Designing a minibinder against PqqD

How does a small protein hold a surface where exposed strands lie beside helices, and greasy side chains sit among charged ones? It must cover nonpolar groups while finding partners for any polar groups it buries. That is the problem posed by this site on Streptomyces coenzyme PQQ synthesis protein D (PqqD).

The target: MAFRLHRHVTAVTTDTGMVILDERTGGYFELNGTGSATLTALLNGASQEEAVHRLTAGTDATPAQAAADVNAFLADLARRGLGSLA

The starting binder, 68 residues long: SEEEELERESTAEAERVLPEPDTTVRLRIYRDPDGNIYLIIFTIRRGGETREYRIRRRDDDPDVIVLR

The predicted pose of the binder on its target:
Amino acid sequence: MAFRLHRHVTAVTTDTGMVILDERTGGYFELNGTGSATLTALLNGASQEEAVHRLTAGTDATPAQAAADVNAFLADLARRGLGSLA
Amino acid sequence: SEEEELERESTAEAERVLPEPDTTVRLRIYRDPDGNIYLIIFTIRRGGETREYRIRRRDDDPDVIVLR
């Protein structure tokens, strides 16, 4: 299961994380560093399970917490119209 | 442009996360002396067409989507 940005959504990495533009609405969003790394991994083909493993290795989160956080993060992106699970 | 040069200006090298063969993106980020971003300009070229999006942060905080 992979995540994809919608066609009119552009994501650009920055030195502080990532900025996202929705070209259809002009909406602008920022991701923190963790969100940027996670979304980048998923867009490059990492599974959601791989992204969770990376979070547990880099934070104090348990695997269950990391899975919940990733799910909420992706749901938030989808709710905003930025992307969907492929 | 002189106002852009008097304020802290940084240009981040833009790279799309997913490559699209005929799309290029240029990102210009303008910062105040405290380092806060106040203007972002996306220039997106697609198939010979160029679009520019200007986003002011000072009056509207961006939605920051956080993953802990």
């Amino acid at each position: 299961m992979a995540f994809r940005l919608h066609r009119h959504v552009t994501a650009v990495t920055t030195d502080t994380g990532m900025v996202i533009l929705d070209e259809r609405t002009g909406g602008y969003f920022e991701l923190n560093g963790t969100g940027s790394a996670t979304l980048t991994a998923l867009l490059n083909g990492a599974s959601q399970e791989e992204a969770v493993h990376r979070l547990t290795a880099g934070t104090d989160a348990t695997p269950a917490q990391a899975a919940a956080d990733v799910n909420a993060f992706l749901a938030d992106l989808a709710r905003r119209g930025l992307g969907s699970l492929a | 442009s002189e106002e852009e040069e008097l304020e802290r200006e940084s240009t981040a090298e833009a790279e799309r996360v997913l490559p699209e063969p005929d799309t290029t993106v240029r990102l210009r980020i303008y910062r105040d002396p405290d380092g806060n971003i106040y203007l972002i300009i996306f220039t997106i070229r697609r198939g010979g067409e160029t679009r520019e999006y200007r986003i002011r942060r000072r009056d509207d905080d961006p939605d920051v989507i956080v993953l802990r």

Every structure here, and every verdict on whether binding rises, falls or holds, comes from computation rather than measurement. Each step mutates the baseline, the best binder so far, and residues are the binder's unless marked as the target's.

1. How would you rate A14I, I29L and R68L together? Neutral, most likely, so the baseline stays. Loop residue I14 rests against target V12, which alanine only grazed. L29 drops a faint contact with target T14, and L68 stays as peripheral as the arginine was.

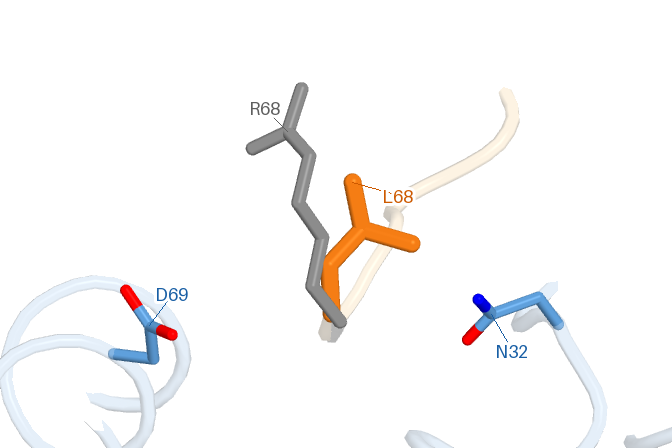
R68L near target N32 and D69, with the old side chain gray, the new one orange and target residues blue. These views use one predicted model apiece and draw its polar contacts as dashes; the discussion ignores those that don't recur across predictions.

2. What does D63T do to binding strength? It is predicted to be unaffected, and the baseline stands. This loop position gives up a salt bridge to target R80 and packing on target F29, but keeps its backbone hydrogen bond with target E30. The charge appears dispensable.

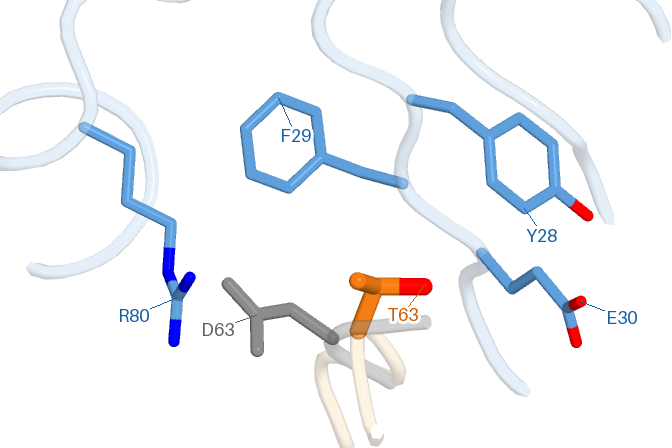
D63T beside target Y28, F29, E30 and R80.

3. Would you expect R16Q, V25I and R46P to loosen the hold? Yes, the prediction is looser, and we discard them. No reliable pose emerges. R16 lay against target T10, V25 against target T10 and V12, and R46 formed a salt bridge with target E23. Proline removes that charge and may distort the second strand, but the blame cannot be divided.

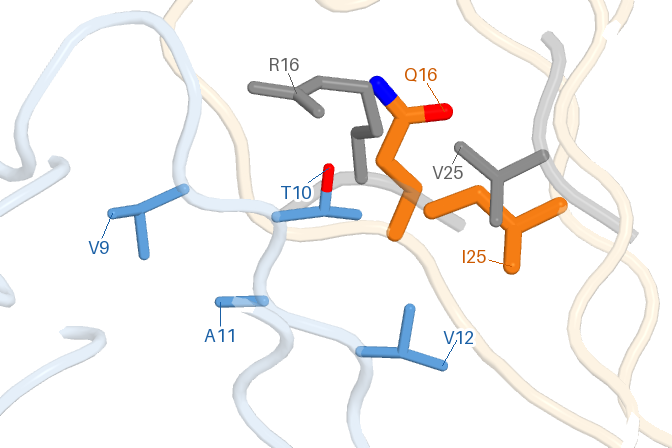
V25I and R16Q with target V9, T10, A11 and V12.

4. How do I40K, R46M and D63P rate? Harmful, most likely; the baseline stays, and the variant cannot be placed with confidence. Lysine puts charge where I40 covered target Y28, methionine cannot form a salt bridge with target E23, and proline lacks the amide hydrogen for backbone pairing near target E30. Any could be responsible.

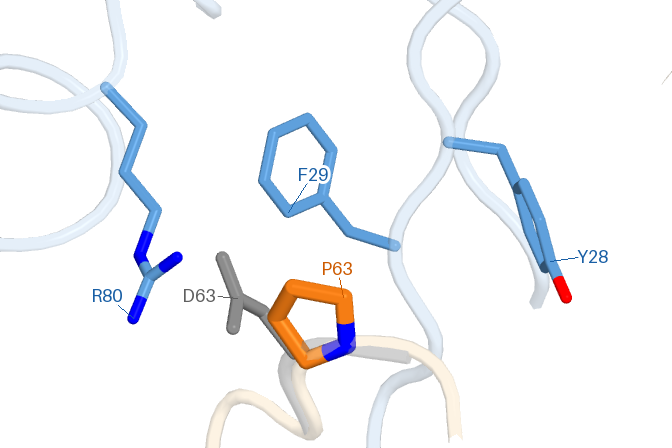
D63P near target Y28, F29 and R80.

5. What is the impact of E15L, V25I and L67K? Predicted binding decreases, so none is kept. The pose is uncertain, leaving only the old contacts to reason from. E15 merely brushed target T13, and V25I adds just one carbon. L67, however, nestled among target helix residues including T38, L55, V70 and F73, plausibly a poor home for a charge.

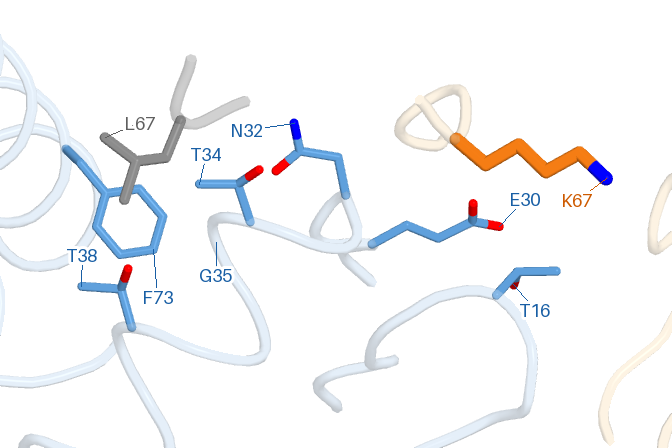
L67K, laid onto the earlier design's pose, with target T16, E30, N32, T34, G35, T38 and F73.

6. Should V25D, L27W and I44L weaken the grip? Yes, in the model they do, and we set them aside. No trustworthy pose results. V25 and L27, on the first strand, both covered target V12, where charge or a large ring may fit badly. I44L also reshapes a side chain that lay on target T10 and E23.

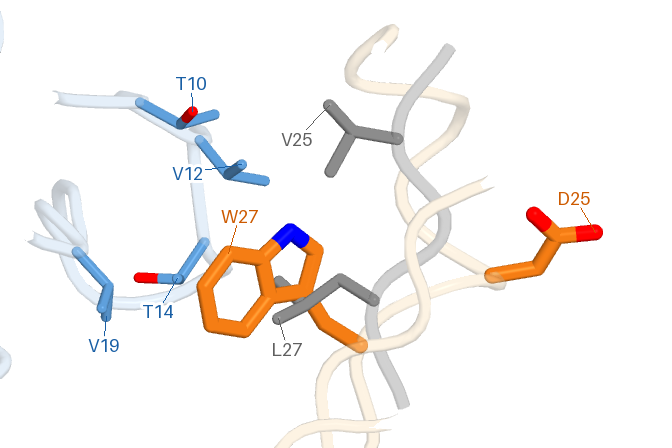
L27W and V25D facing target T10, V12, T14 and V19.

7. How would you judge Y53H, D63E and V66L? Probably neutral, leaving the baseline unchanged. Histidine reproduces tyrosine's packing on target L21 and E23 and its hydrogen bond to the latter. Glutamate keeps the salt bridge to target R80, and leucine still meets target N32, although I65 loses its backbone bond to that residue.

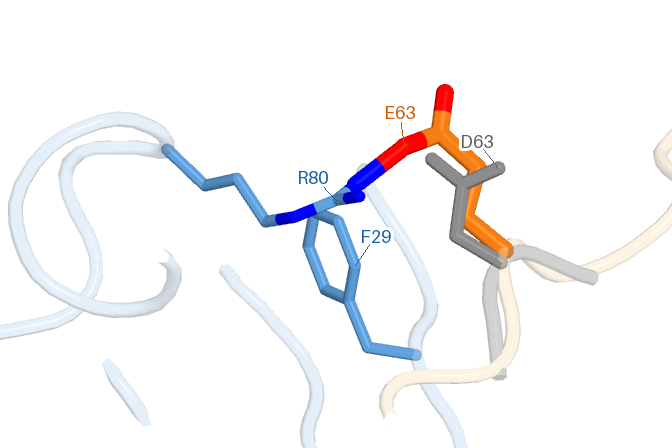
D63E with target F29 and R80.

8. What does R46L do by itself? Computed binding strength decreases, and arginine stays. Leucine cannot replace the salt bridge to target E23, and the complex no longer has a dependable pose. This suggests that the charge helps position the binder, and that its loss could also explain steps 3 and 4.

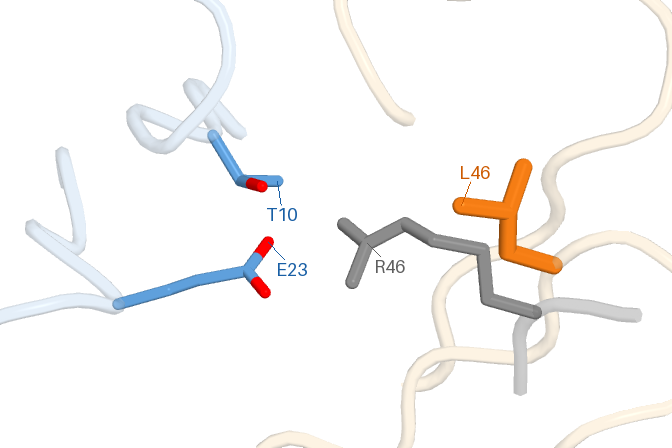
R46L near target T10 and E23.

9. Would you expect L18Q to loosen the hold? No, it is predicted to tighten it, and this becomes the baseline. Leucine in this loop had no lasting contact. Glutamine lies against target L5 and hydrogen-bonds to its backbone, while R57 adds packing on target E30. The amide seems to reach a partner that a hydrocarbon cannot use.

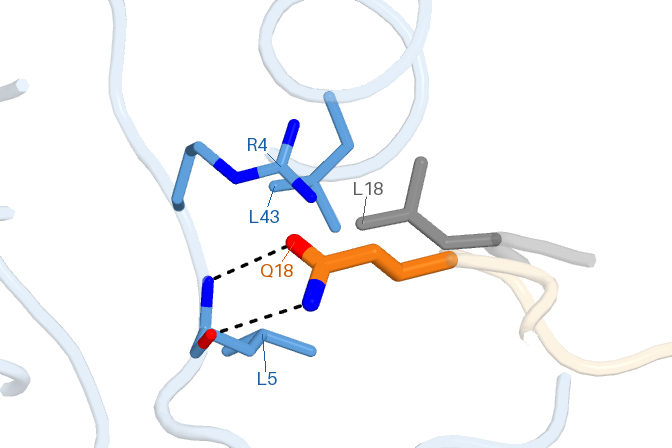
L18Q with target R4, L5 and L43.

10. How do R16L, Y53W and D63T rate together? Beneficial, most likely, and all three go forward. L16 remains marginal, and T63 forgoes the salt bridge to target R80. On the third strand, tryptophan keeps the packing on target L21 and E23 but now bonds to the latter's backbone. E15 gains backbone pairing with target T13, while V25, L27 and R57 each lose a contact. D63T was neutral earlier, which points toward the other two without separating them.

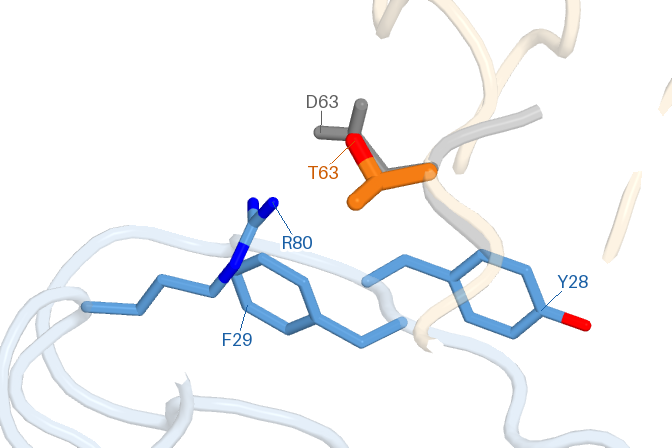
D63T alongside target Y28, F29 and R80.

11. What is the effect of P62G? Modelled binding strength is about the same, so the baseline stands. Proline had no persistent contact in this baseline, whereas glycine's backbone hydrogen-bonds to target R80. Perhaps the loop's added flexibility offsets the new bond.

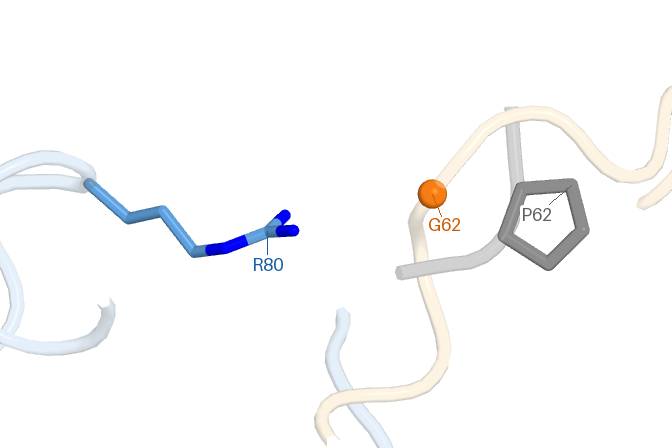
P62G near target R80, with the old binder laid onto the new pose.

12. Will S10A, E15R and P62G slacken the hold? No, the prediction is tighter, and we keep all three. Position 10, in the helix, stays clear of the target; R15 makes the same backbone bonds to target T13 as glutamate did; G62 only grazes target R80. Since P62G alone was neutral, the other mutations probably contribute, but the contacts do not show how.

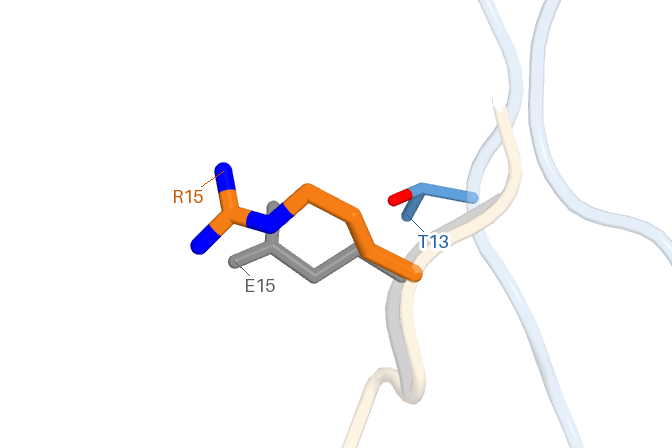
E15R beside target T13.

13. How would you rate V17T, R51Q and L67D? Very harmful, most likely, and the baseline stays. T17 adds hydrogen bonds to target A11 and T13 but leaves target V12. Q51 loses arginine's salt bridge to target E23. D67 abandons the pocket between the target's helices, and T63 loses its pairing with target E30. Burying a carboxylate is costly, so L67D is a strong suspect, though not tested alone.

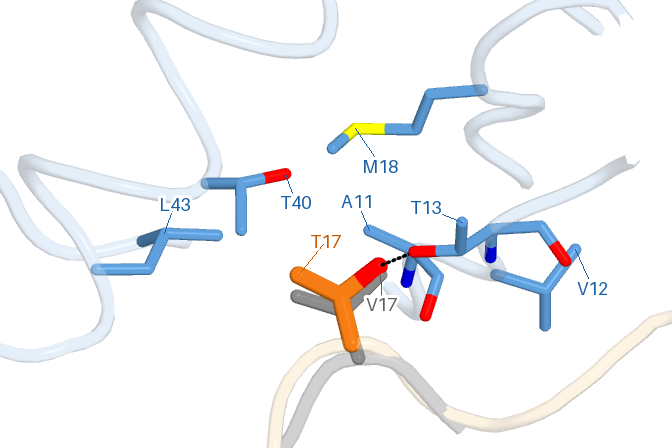
V17T among target A11, V12, T13, M18, T40 and L43.

14. What do E13G, L16Y and R46G do to binding strength? It is predicted to fall sharply, so we reject them. No convincing pose remains. Loop residues E13 and L16 touched the target only lightly, but R46 bonded to target T10 and E23. Losing that arginine fits step 8, though the other mutations may add to the damage.

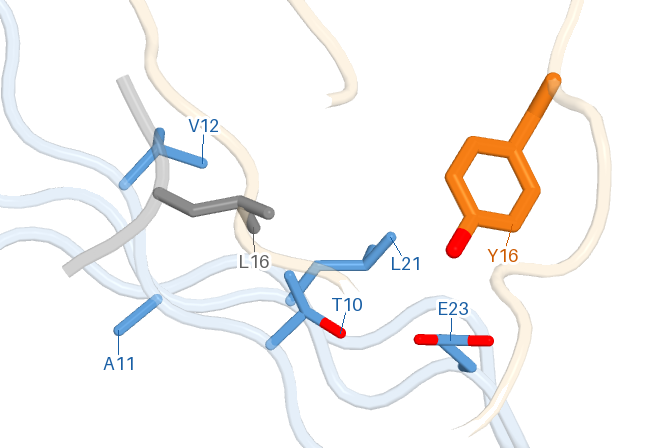
L16Y, laid onto the earlier design's pose, with target T10, A11, V12, L21 and E23.

15. Would you expect I40L, I55F and D60P to loosen the grip? Yes, the modelled grip loosens, and the baseline remains. L40 still covers target Y28, and F55 spreads from that ring onto target L21, G26 and G27. P60 makes no lasting contact, and T63 leaves target F29. The contacts offer no clear cause, but touching more residues is evidently no guarantee.

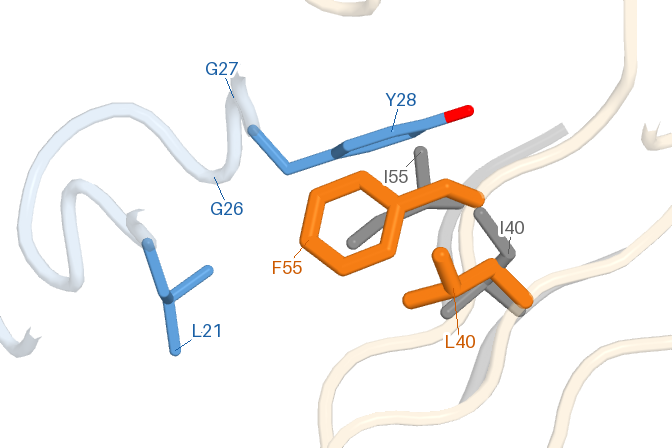
I55F and I40L with target L21, G26, G27 and Y28.

16. How do I40F, I65T and L67D rate? Severely harmful, most likely, and none is kept. F40 reaches target E30 as well as Y28, but the binder's tail lets go. I65 had packed on target F29, L31, F73, L77 and R80 and paired with the target's backbone; threonine keeps none of this. D67 just brushes target N32, T63 loses its contacts, and F42 leaves target V12. Both tail positions appear to need hydrophobic side chains.

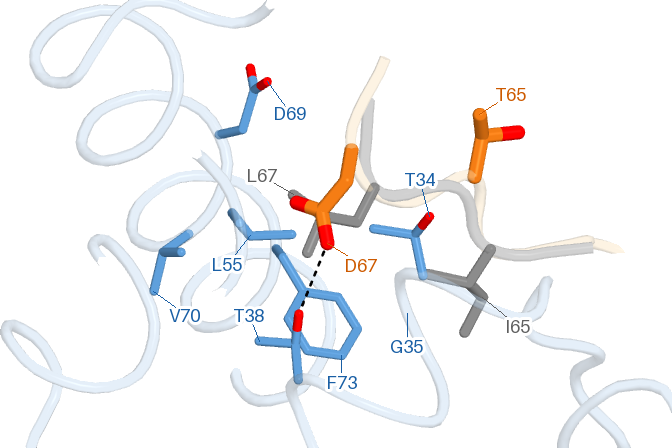
L67D and I65T with target T34, G35, T38, L55, D69, V70 and F73.

17. What is the impact of R45T, W53Y and D60N? Predicted binding decreases, and the baseline holds. Position 45 stays off the interface, and N60 only skims target Y28. Tyrosine still hydrogen-bonds to target E23, though no longer to its backbone. R51 loses its salt bridge to that glutamate, while L67 gains a bond to target T34. With step 10, this hints that tryptophan suits position 53, although neither step isolates it.

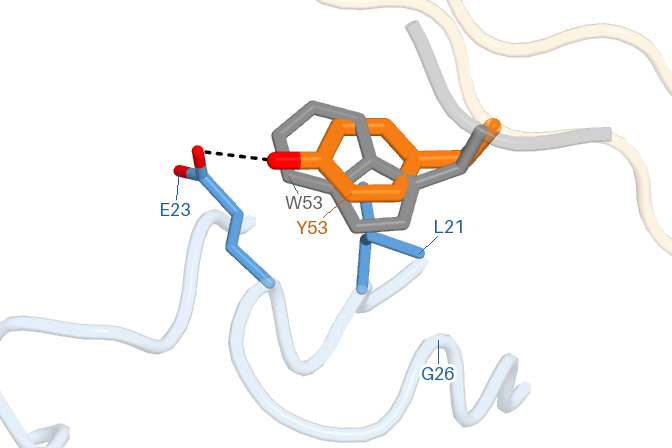
W53Y with target L21, E23 and G26.

18. Should A12V, R45V and D59P loosen the hold? No, it is predicted to tighten, and all three enter the baseline. In the binder's loop, V12 meets target T14 where alanine made no steady contact. F42 regains target Y28, while Q18 loses a bond to the backbone of target L43. V45 and P59 stay off the interface but might stabilize the fold, so the credit cannot be assigned.

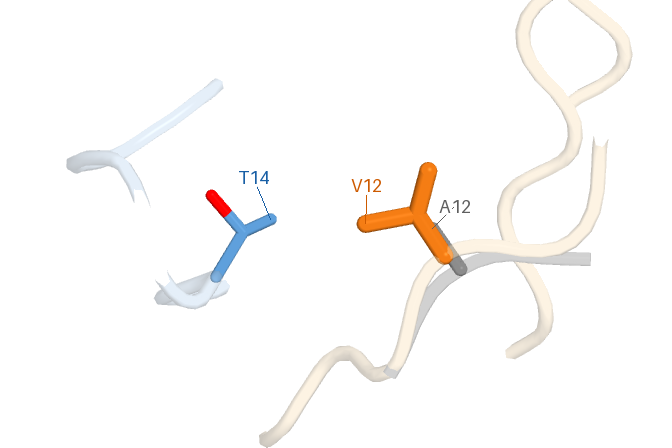
A12V beside target T14.

That baseline is the best design overall, with a confidently modelled interface and far stronger predicted binding than the start: SEEEELEREATVEARLVQPEPDTTVRLRIYRDPDGNIYLIIFTIVRGGETREWRIRRRPDDGTVIVLR

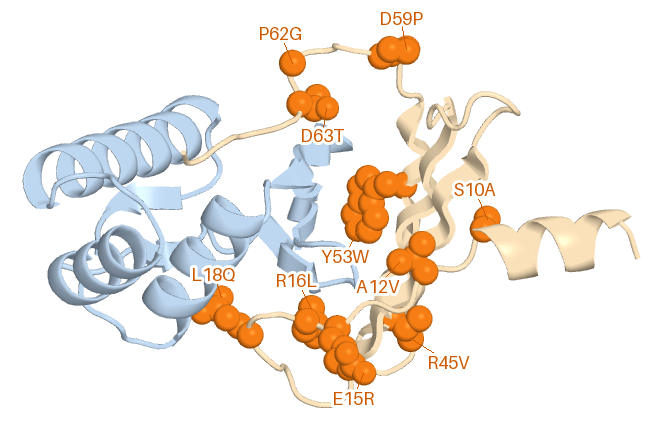
The whole final complex, with the target pale blue, the binder pale orange and side chains that differ from the start as orange spheres.

So what does this target want? The predictions favor a tail with hydrophobic I65 and L67 lodged around target F73, and backbone pairing from positions 63 and 65 to target E30 and N32. Position 63 needs no charge. Across the target's sheet, the best design lays nonpolar V25, I40, F42, I44 and I55 over target T10, V12, L21 and Y28.

Around target E23, the predictions favor arginine at 46 most clearly, with R51 and W53 as likely support. They also favor glutamine over leucine at 18, beside a loop whose positions 15 and 17 pair through their backbones with target T13 and A11. They count against removing R46 and, though only in combined mutations, against charge at 67 or a polar side chain at 65. Extra bulk or an extra hydrogen bond does not by itself ensure a predicted gain.